Reshaping a nanobody against PqqD

The surface this nanobody covers has two parts: an exposed stretch of β-strand, and a neighbouring patch of helices where greasy side chains lie among acidic and polar ones. It belongs to coenzyme PQQ synthesis protein D (PqqD) from an unclassified Paenibacillus.

The target sequence: MEKRYHRHADTEIWETEGDFLIVHTLHQSITKLNEVGGYIWSLLDAPKTLEELVMELTKEYEITMDQGLNDVNVFLHDLSQYGLITTCTESLEVANN

The starting nanobody: QVQLQESGGGLVQAGGSLRLSCAASGRTGDLDSVGWFRQAPGKEREFVAAVKWYGEASYNADSVKGRFTISRDNAKNTVSLQMNSLKPEDTAVYYCAARIVGEVFGMEIIYWGQGTQVTVSS

This is the structural model for those sequences.
Amino acid sequence: MEKRYHRHADTEIWETEGDFLIVHTLHQSITKLNEVGGYIWSLLDAPKTLEELVMELTKEYEITMDQGLNDVNVFLHDLSQYGLITTCTESLEVANN
Amino acid sequence: QVQLQESGGGLVQAGGSLRLSCAASGRTGDLDSVGWFRQAPGKEREFVAAVKWYGEASYNADSVKGRFTISRDNAKNTVSLQMNSLKPEDTAVYYCAARIVGEVFGMEIIYWGQGTQVTVSS
């Protein structure tokens, strides 16, 4: 079973001085991320698997595959718990536009 | 998610007092701190006071130091702001805010209440 993660539709992103702010328009919340978190968030504009996210992260930053898998998994868990992303357990053949 | 409900706002004469209350519900076990911000007409939202959800630390803005006291009631999941010696300059919408700190990538989450109006007349 292949999980794919995607930004929740009711989120907007703002950048300021190297920080990233995610506004959830329905939950009245603002989430701040550092540069790395913001980069991962930018990848979630389309459905991605954990492995796809970590692969991109290792190309951009000096992080091992194992460190990336561990940290990104924790990150996705947090984002899901606070309603910032959605998950899809079906094939990616559903359109991503 | 965390939901915040403010109460206790109103109209008061200069020199008077008010006590604001903020009830937190939902996933409150992950809270780092809860506090108050305010926004006067035509001004940016500014910090007033905050208290750690676990522990004893609290923080006040210089503009309210000595006049406002923030406190926490763990049994009721509430944070209160006692506002004494109120001045017309304290007139604003007061917002409860709750902060959660994530584990990786510098993640911080702020939840906001709807706000309660405080008006101090001369």
């Amino acid at each position: 079973m292949e999980k794919r993660y995607h930004r929740h539709a009711d989120t907007e992103i703002w950048e300021t001085e190297g920080d990233f702010l995610i506004v959830h328009t329905l939950h009245q919340s603002i989430t701040k991320l550092n540069e790395v978190g913001g980069y991962i968030w930018s990848l979630l504009d389309a459905p991605k698997t954990l492995e796809e996210l970590v692969m991109e992260l290792t190309k951009e930053y000096e992080i091992t595959m194992d460190q990336g898998l561990n940290d990104v998994n924790v990150f996705l868990h947090d984002l899901s718990q606070y309603g910032l992303i959605t998950t899809c357990t079906e094939s990616l053949e559903v359109a991503n536009n | 998610q965390v939901q915040l409900q403010e109460s206790g706002g109103g109209l008061v004469q200069a020199g008077g007092s008010l006590r604001l209350s903020c009830a937190a519900s939902g996933r409150t076990g992950d809270l780092d701190s809860v506090g108050w911000f305010r926004q006067a007409p035509g001004k940016e939202r500014e910090f007033v006071a905050a208290v750690k959800w676990y522990g004893e630390a609290s923080y006040n803005a210089d503009s309210v130091k000595g006049r406002f006291t923030i406190s926490r009631d763990n049994a009721k999941n509430t944070v209160s702001l006692q506002m004494n010696s109120l001045k017309p300059e304290d007139t604003a919408v007061y917002y409860c805010a709750a902060r959660i700190v994530g584990e990786v990538f510098g993640m911080e989450i702020i939840y906001w209440g709807q706000g309660t109006q405080v008006t101090v007349s001369s």

Every structure here is a computed model, so every effect on binding is a prediction rather than a measurement. Numbering runs sequentially along each chain, with no antibody scheme.

At the start, the nanobody's third binding loop, CDR3, pairs backbone to backbone with the target's strand and reaches across to the helices. Its first loop, CDR1, touches the target's Gln81 and Tyr82. Each step changes the nanobody, starting from the best design so far and comparing against it.

Step 1. Does changing phenylalanine 105 to tyrosine, in CDR3, make binding tighter? Prediction: no, it is essentially unchanged. Phe105 sits in a pocket formed by the target's Val36, Gly37, Ile40, Asp71, Val72 and Phe75, with a backbone hydrogen bond to Asn34. Tyrosine keeps all but the Val72 contact, and its hydroxyl brings no evident gain. Phenylalanine stays.

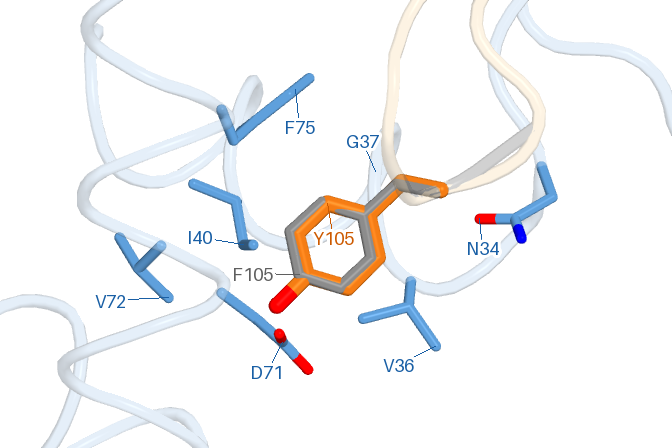
Phenylalanine 105 to tyrosine near the target's Val36, Ile40 and Phe75, with the old side chain gray, the new one orange and target residues blue. Only one of the repeated predictions is pictured each time, with dashes for its possible hydrogen bonds; the text counts only contacts that most of the models share.

Step 2. With aspartate 30 to valine in CDR1, does the nanobody hold on as well as before? Prediction: yes, about as well. Asp30 hydrogen-bonds to the target's Tyr82, which valine only grazes. That bond seems dispensable, or is offset by the nanobody's Met107 now touching Tyr82. The change is not kept.

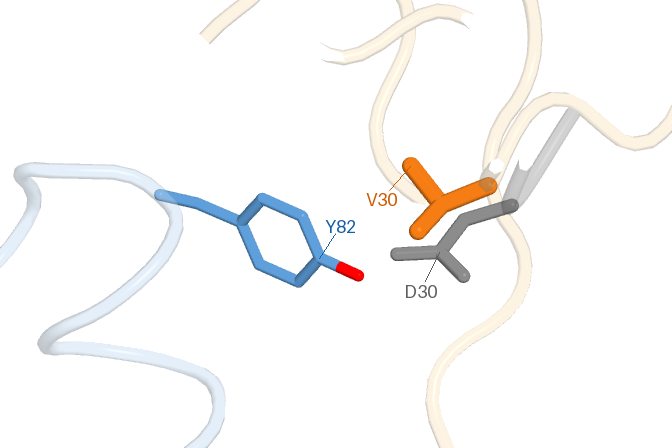
Aspartate 30 to valine beside the target's Tyr82.

Step 3. Would glycine 106 to serine, in CDR3, help or hurt? Prediction: neither, really. Glycine skims the target's Lys32, Leu33 and Asn34. Serine rests against Asn34, but small contacts disappear elsewhere, perhaps cancelling the gain. Glycine stays.

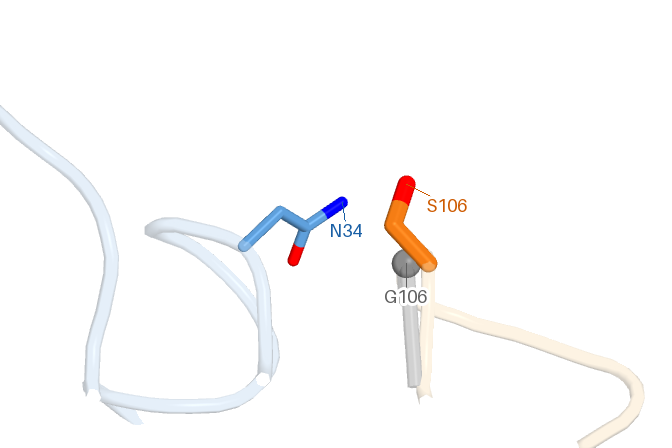
Glycine 106 to serine beside the target's Asn34.

Step 4. Do phenylalanine 105 to leucine and glutamate 108 to serine strengthen or weaken binding? Prediction: they weaken it greatly. The model cannot place this variant reliably. Glu108 bonds to the target's Lys32 through backbone, which serine could also do, so losing the pocket-filling ring is the likelier cause, though neither change is tested alone. Both are dropped.

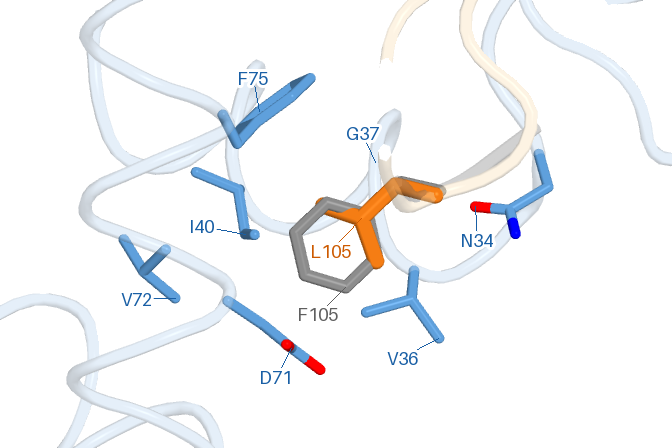
Phenylalanine 105 to leucine near the target's Val36, Ile40 and Phe75.

Step 5. Would you expect arginine 27 to glutamine, with methionine 107 to tyrosine, to destabilise the complex? Prediction: yes, it is likely less stable. Arg27, in CDR1, hydrogen-bonds to the target's Gln81, while Met107 nestles among the target's Thr31, Leu33, Phe75, Asp78 and Leu79. A rigid ring may fit poorly there, but without a trustworthy pose the cause is unresolved. Neither is kept.

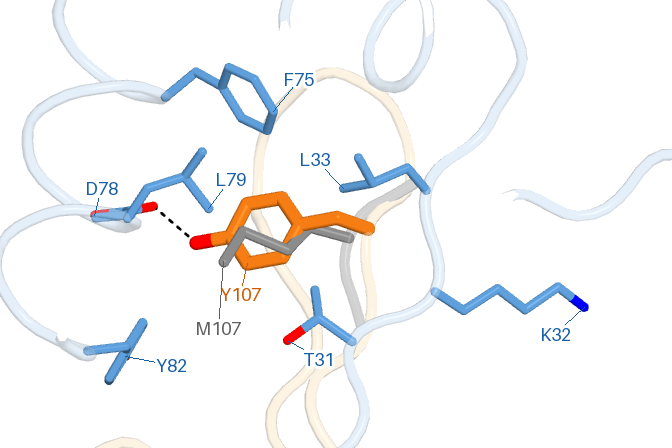
Methionine 107 to tyrosine among the target's Thr31, Leu33, Phe75 and Leu79.

Step 6. Which way do glycine 102 to aspartate and isoleucine 109 to leucine push binding? Prediction: sharply downward. No dependable pose emerges. Gly102 lies near the target's Asp78, which could repel another acid, and leucine may not match Ile109's fit against the target's Thr31 and Tyr82. Either could be responsible, and both are dropped.

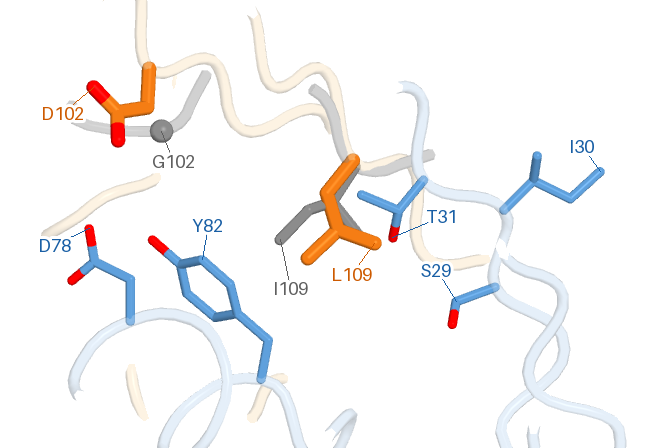
Isoleucine 109 to leucine and glycine 102 to aspartate, with the target's Thr31, Asp78 and Tyr82.

Step 7. Does glycine 106 to valine make binding tighter? Prediction: yes, it does. Where glycine made only glancing contact, valine settles against the target's Leu33, Phe75 and Tyr82. The nanobody's Met107 shifts toward the target's strand, gaining a backbone hydrogen bond with Lys32. Burying greasy surface, which serine could not supply, plausibly outweighs losses such as Asp30's bond to the target's Tyr82. This becomes the best design so far.

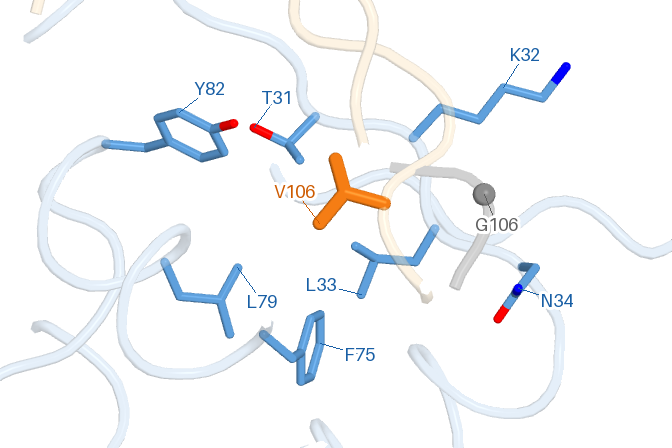
Glycine 106 to valine among the target's Leu33, Phe75 and Tyr82.

Step 8. With arginine 27 to isoleucine, does the nanobody hold on as well as before? Prediction: no, less well. Arginine's hydrogen bond to the target's Gln81 disappears, and isoleucine finds no lasting contact. This spot seems to need a long, polar side chain, so arginine stays.

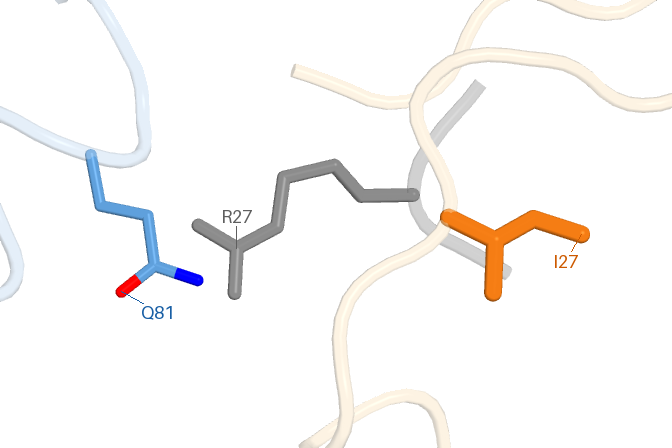
Arginine 27 to isoleucine near the target's Gln81.

Step 9. Would isoleucine 100 to phenylalanine and glutamate 108 to leucine help or hurt? Prediction: they hurt. Ile100 brushes the target's Tyr82, whereas phenylalanine makes no stable contact. Leu108 retains glutamate's contacts with the target's Lys32 but gives up a charge that may complement it. The nanobody also loses its hold on the target's His27 and a hydrogen bond to Gln28. The effects cannot be separated, and neither change is kept.

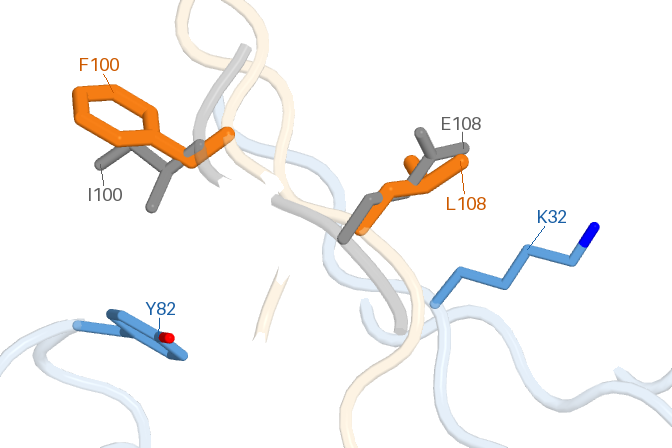
Glutamate 108 to leucine and isoleucine 100 to phenylalanine, with the target's Lys32 and Tyr82.

Step 10. Do methionine 107 to leucine and isoleucine 109 to alanine strengthen or weaken binding? Prediction: they weaken it. Leu107 still meets the target's Lys32, Leu33 and Asn34, and Ala109 still meets Thr31 and Tyr82. The contacts explain little, although alanine presumably buries less surface. Both are dropped.

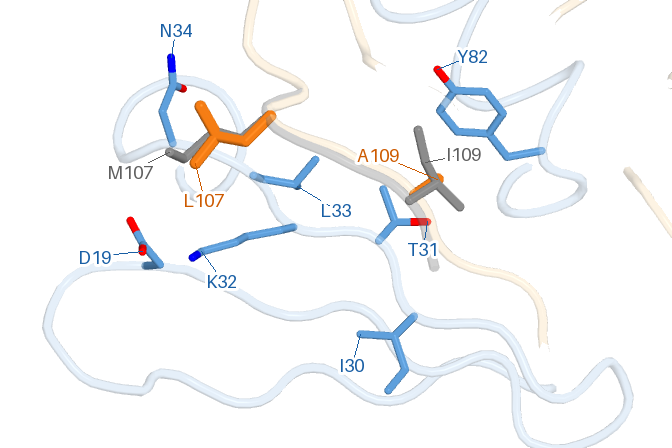
Methionine 107 to leucine and isoleucine 109 to alanine, with the target's Thr31, Lys32, Leu33 and Tyr82.

Step 11. Would glutamate 108 to serine, with isoleucine 109 to histidine, destabilise the complex? Prediction: yes, that is likely. Serine keeps the backbone bond to the target's Lys32 but no longer leans against it. Histidine stays on the target's Tyr82 and swaps packing against Thr31 for a hydrogen bond, which may not repay the close contact lost across both positions. Neither is kept.

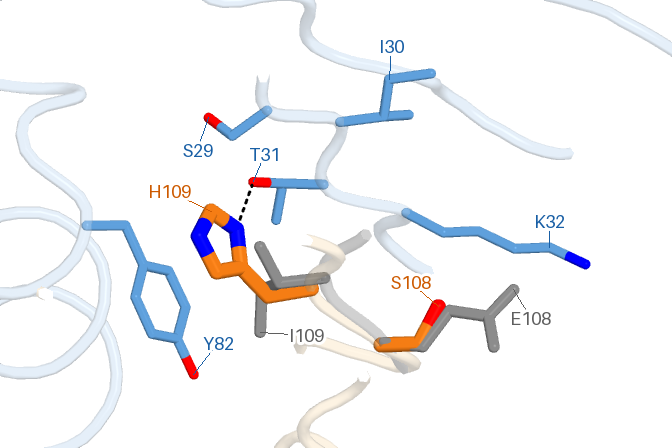
Isoleucine 109 to histidine and glutamate 108 to serine, with the target's Thr31, Lys32 and Tyr82.

Step 12. In which direction does phenylalanine 105 to tryptophan push binding? Prediction: nowhere much. The larger ring keeps the pocket contacts and also reaches the target's Leu57. The pocket appears to accept different aromatic rings without rewarding extra size. Phenylalanine stays.

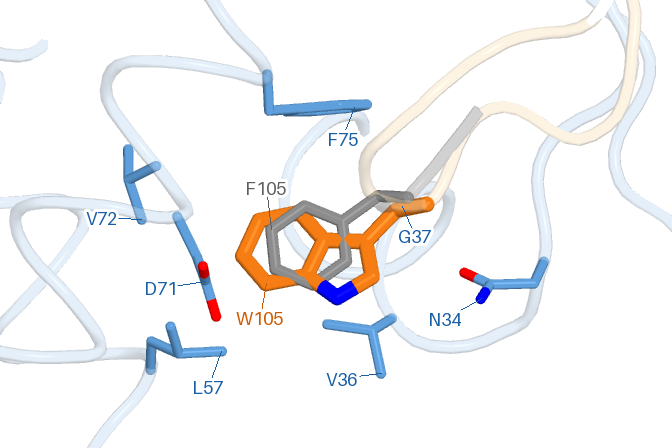
Phenylalanine 105 to tryptophan near the target's Val36, Leu57 and Phe75.

Step 13. Do valine 104 to serine and isoleucine 110 to glutamate make binding tighter? Prediction: no, it is essentially unchanged. Serine gives up most of valine's contact with the target's Asp71 and Val74, while Glu110 preserves the backbone bond to the target's Ile30. Both positions look tolerant, but the changes are not kept.

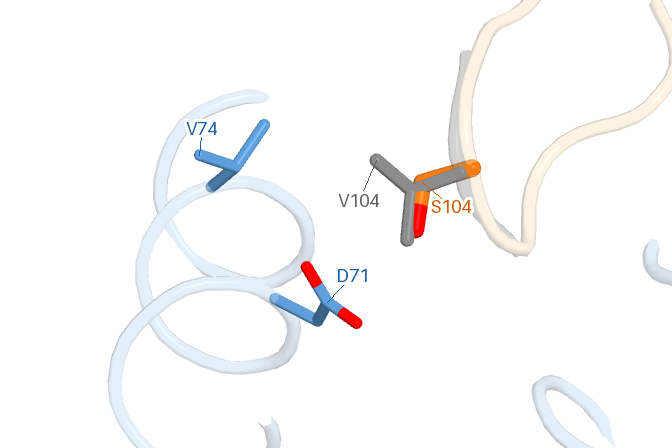
Valine 104 to serine beside the target's Asp71 and Val74.

Step 14. With valine 104 to alanine, phenylalanine 105 to tyrosine and isoleucine 109 to valine, does the nanobody hold on as well as before? Prediction: yes, and even better. Alanine has a lighter touch on the target's Asp71 and Val74, Tyr105 occupies the same pocket, and Val109 still meets the target's Thr31 and Tyr82. The contacts do not account for the gain, and tyrosine alone was neutral earlier. All three changes enter the best design so far.

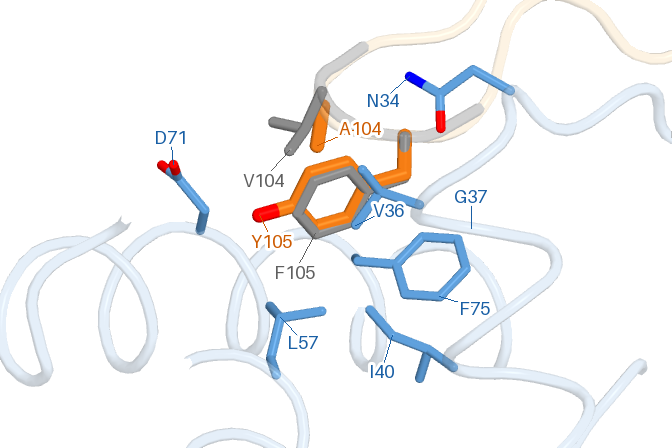
Phenylalanine 105 to tyrosine and valine 104 to alanine, with the target's Asn34, Ile40, Asp71 and Phe75.

Step 15. Would valine 109 to aspartate help or hurt? Prediction: it hurts badly. The model no longer finds a convincing pose. Valine lies against the target's Thr31 and Tyr82, and burying a charge there probably costs too much, since it must shed its surrounding water. Valine stays.

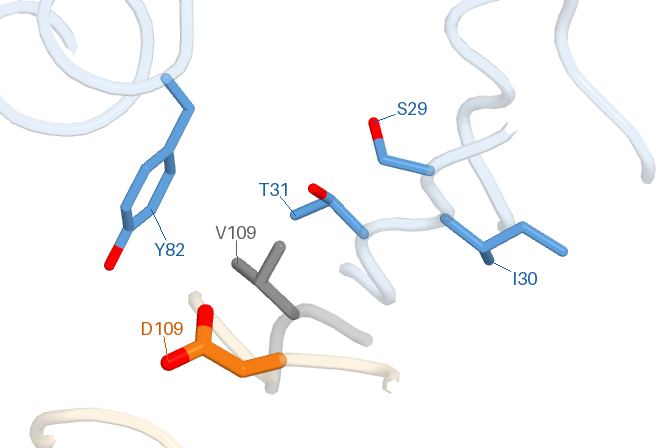
Valine 109 to aspartate beside the target's Thr31 and Tyr82.

Step 16. Do glutamate 103 to arginine and alanine 104 to valine strengthen or weaken binding? Prediction: they strengthen it. Glu103 sits close to the like charge of the target's Asp78, whereas arginine forms a salt bridge with it. Val104 restores packing against the target's Asp71 and Val74. Turning repulsion into attraction is an appealing explanation, but the two changes are not tested separately. Both join the best design so far.

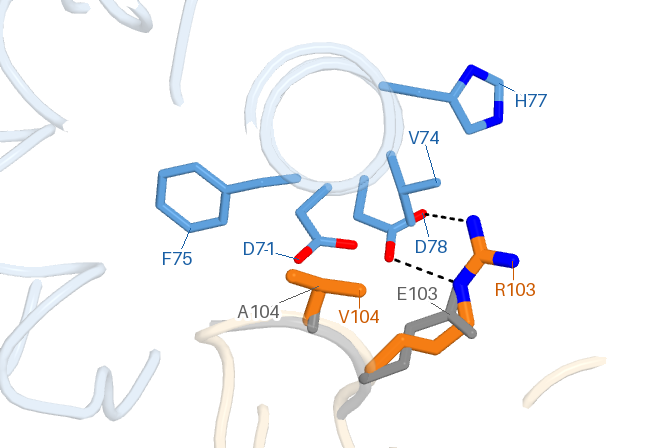
Alanine 104 to valine and glutamate 103 to arginine, with the target's Asp71, Val74 and Asp78.

Step 17. Would you expect tyrosine 111 to phenylalanine to destabilise the complex? Prediction: yes, it is likely less stable. Both rings rest on the target's Ser29, so the contacts do not show why the hydroxyl matters. Tyrosine stays.

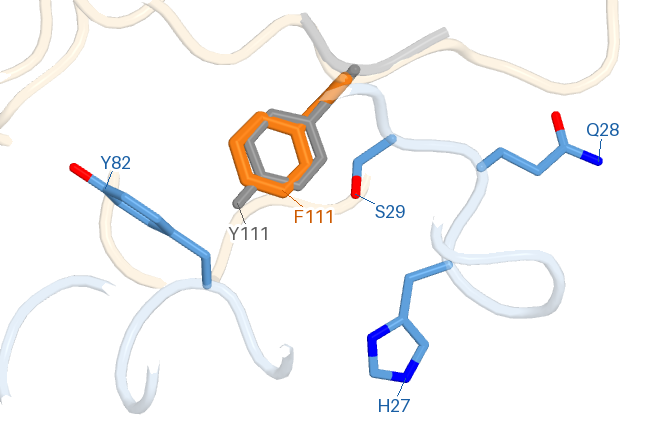
Tyrosine 111 to phenylalanine near the target's Ser29.

Step 18. Which way do arginine 103 to glutamine and tyrosine 105 to aspartate push binding? Prediction: steeply downward. There is no reliable pose. Glutamine cannot form the salt bridge with the target's Asp78, and aspartate would bring a charge into a mostly greasy pocket beside the target's Asp71. Both could contribute, and both are dropped.

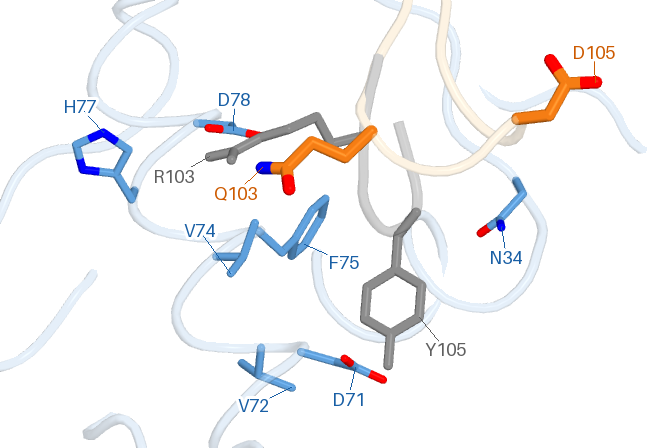
Tyrosine 105 to aspartate and arginine 103 to glutamine, laid onto the earlier design's pose, with the target's Asp71, Phe75 and Asp78.

Step 19. Does isoleucine 110 to threonine make binding tighter? Prediction: no, it is about the same. The backbone bond to the target's Ile30 survives, as it did with glutamate, suggesting that this side chain matters little. Isoleucine stays.

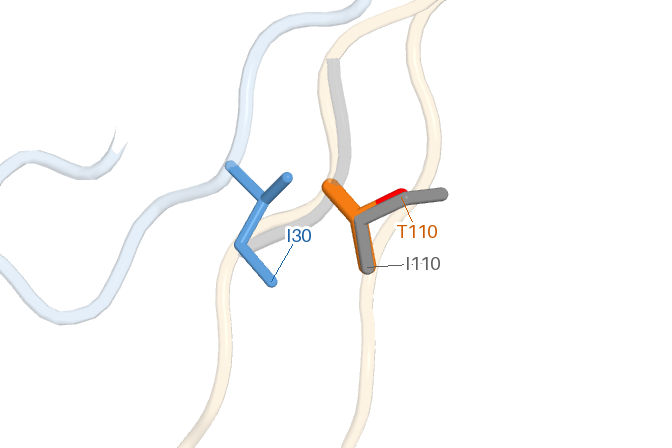
Isoleucine 110 to threonine beside the target's Ile30.

The best design overall comes from step 16: QVQLQESGGGLVQAGGSLRLSCAASGRTGDLDSVGWFRQAPGKEREFVAAVKWYGEASYNADSVKGRFTISRDNAKNTVSLQMNSLKPEDTAVYYCAARIVGRVYVMEVIYWGQGTQVTVSS

It differs from the start by Arg103, Tyr105, Val106 and Val109. It is predicted to bind far better, although its modelled interface is only moderately confident.

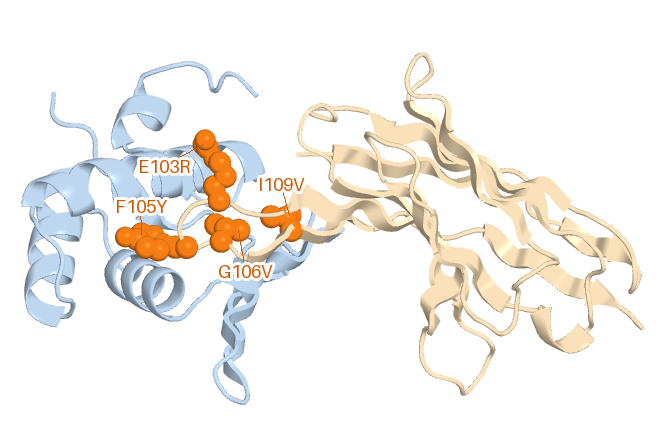
The final complex, with the target pale blue, the nanobody pale orange and side chains that differ from the start as orange spheres.

So what does PqqD want from a binder? The predictions favor a CDR3 whose backbone pairs with the target's Gln28, Ile30, Lys32 and Asn34. On the nanobody, they favor an aromatic ring at 105 for the pocket, valine at 106 against the target's Leu33, Phe75 and Tyr82, and valine or isoleucine at 109. Arg27 and Tyr111 are worth keeping, and Arg103 suits the target's Asp78. Met107 and Glu108 are the safer choices, though replaced only alongside other changes, while positions 104 and 110 appear forgiving. The models argue against aspartate at 109 and, less directly, against losing the ring at 105 or placing acids near the target's Asp78.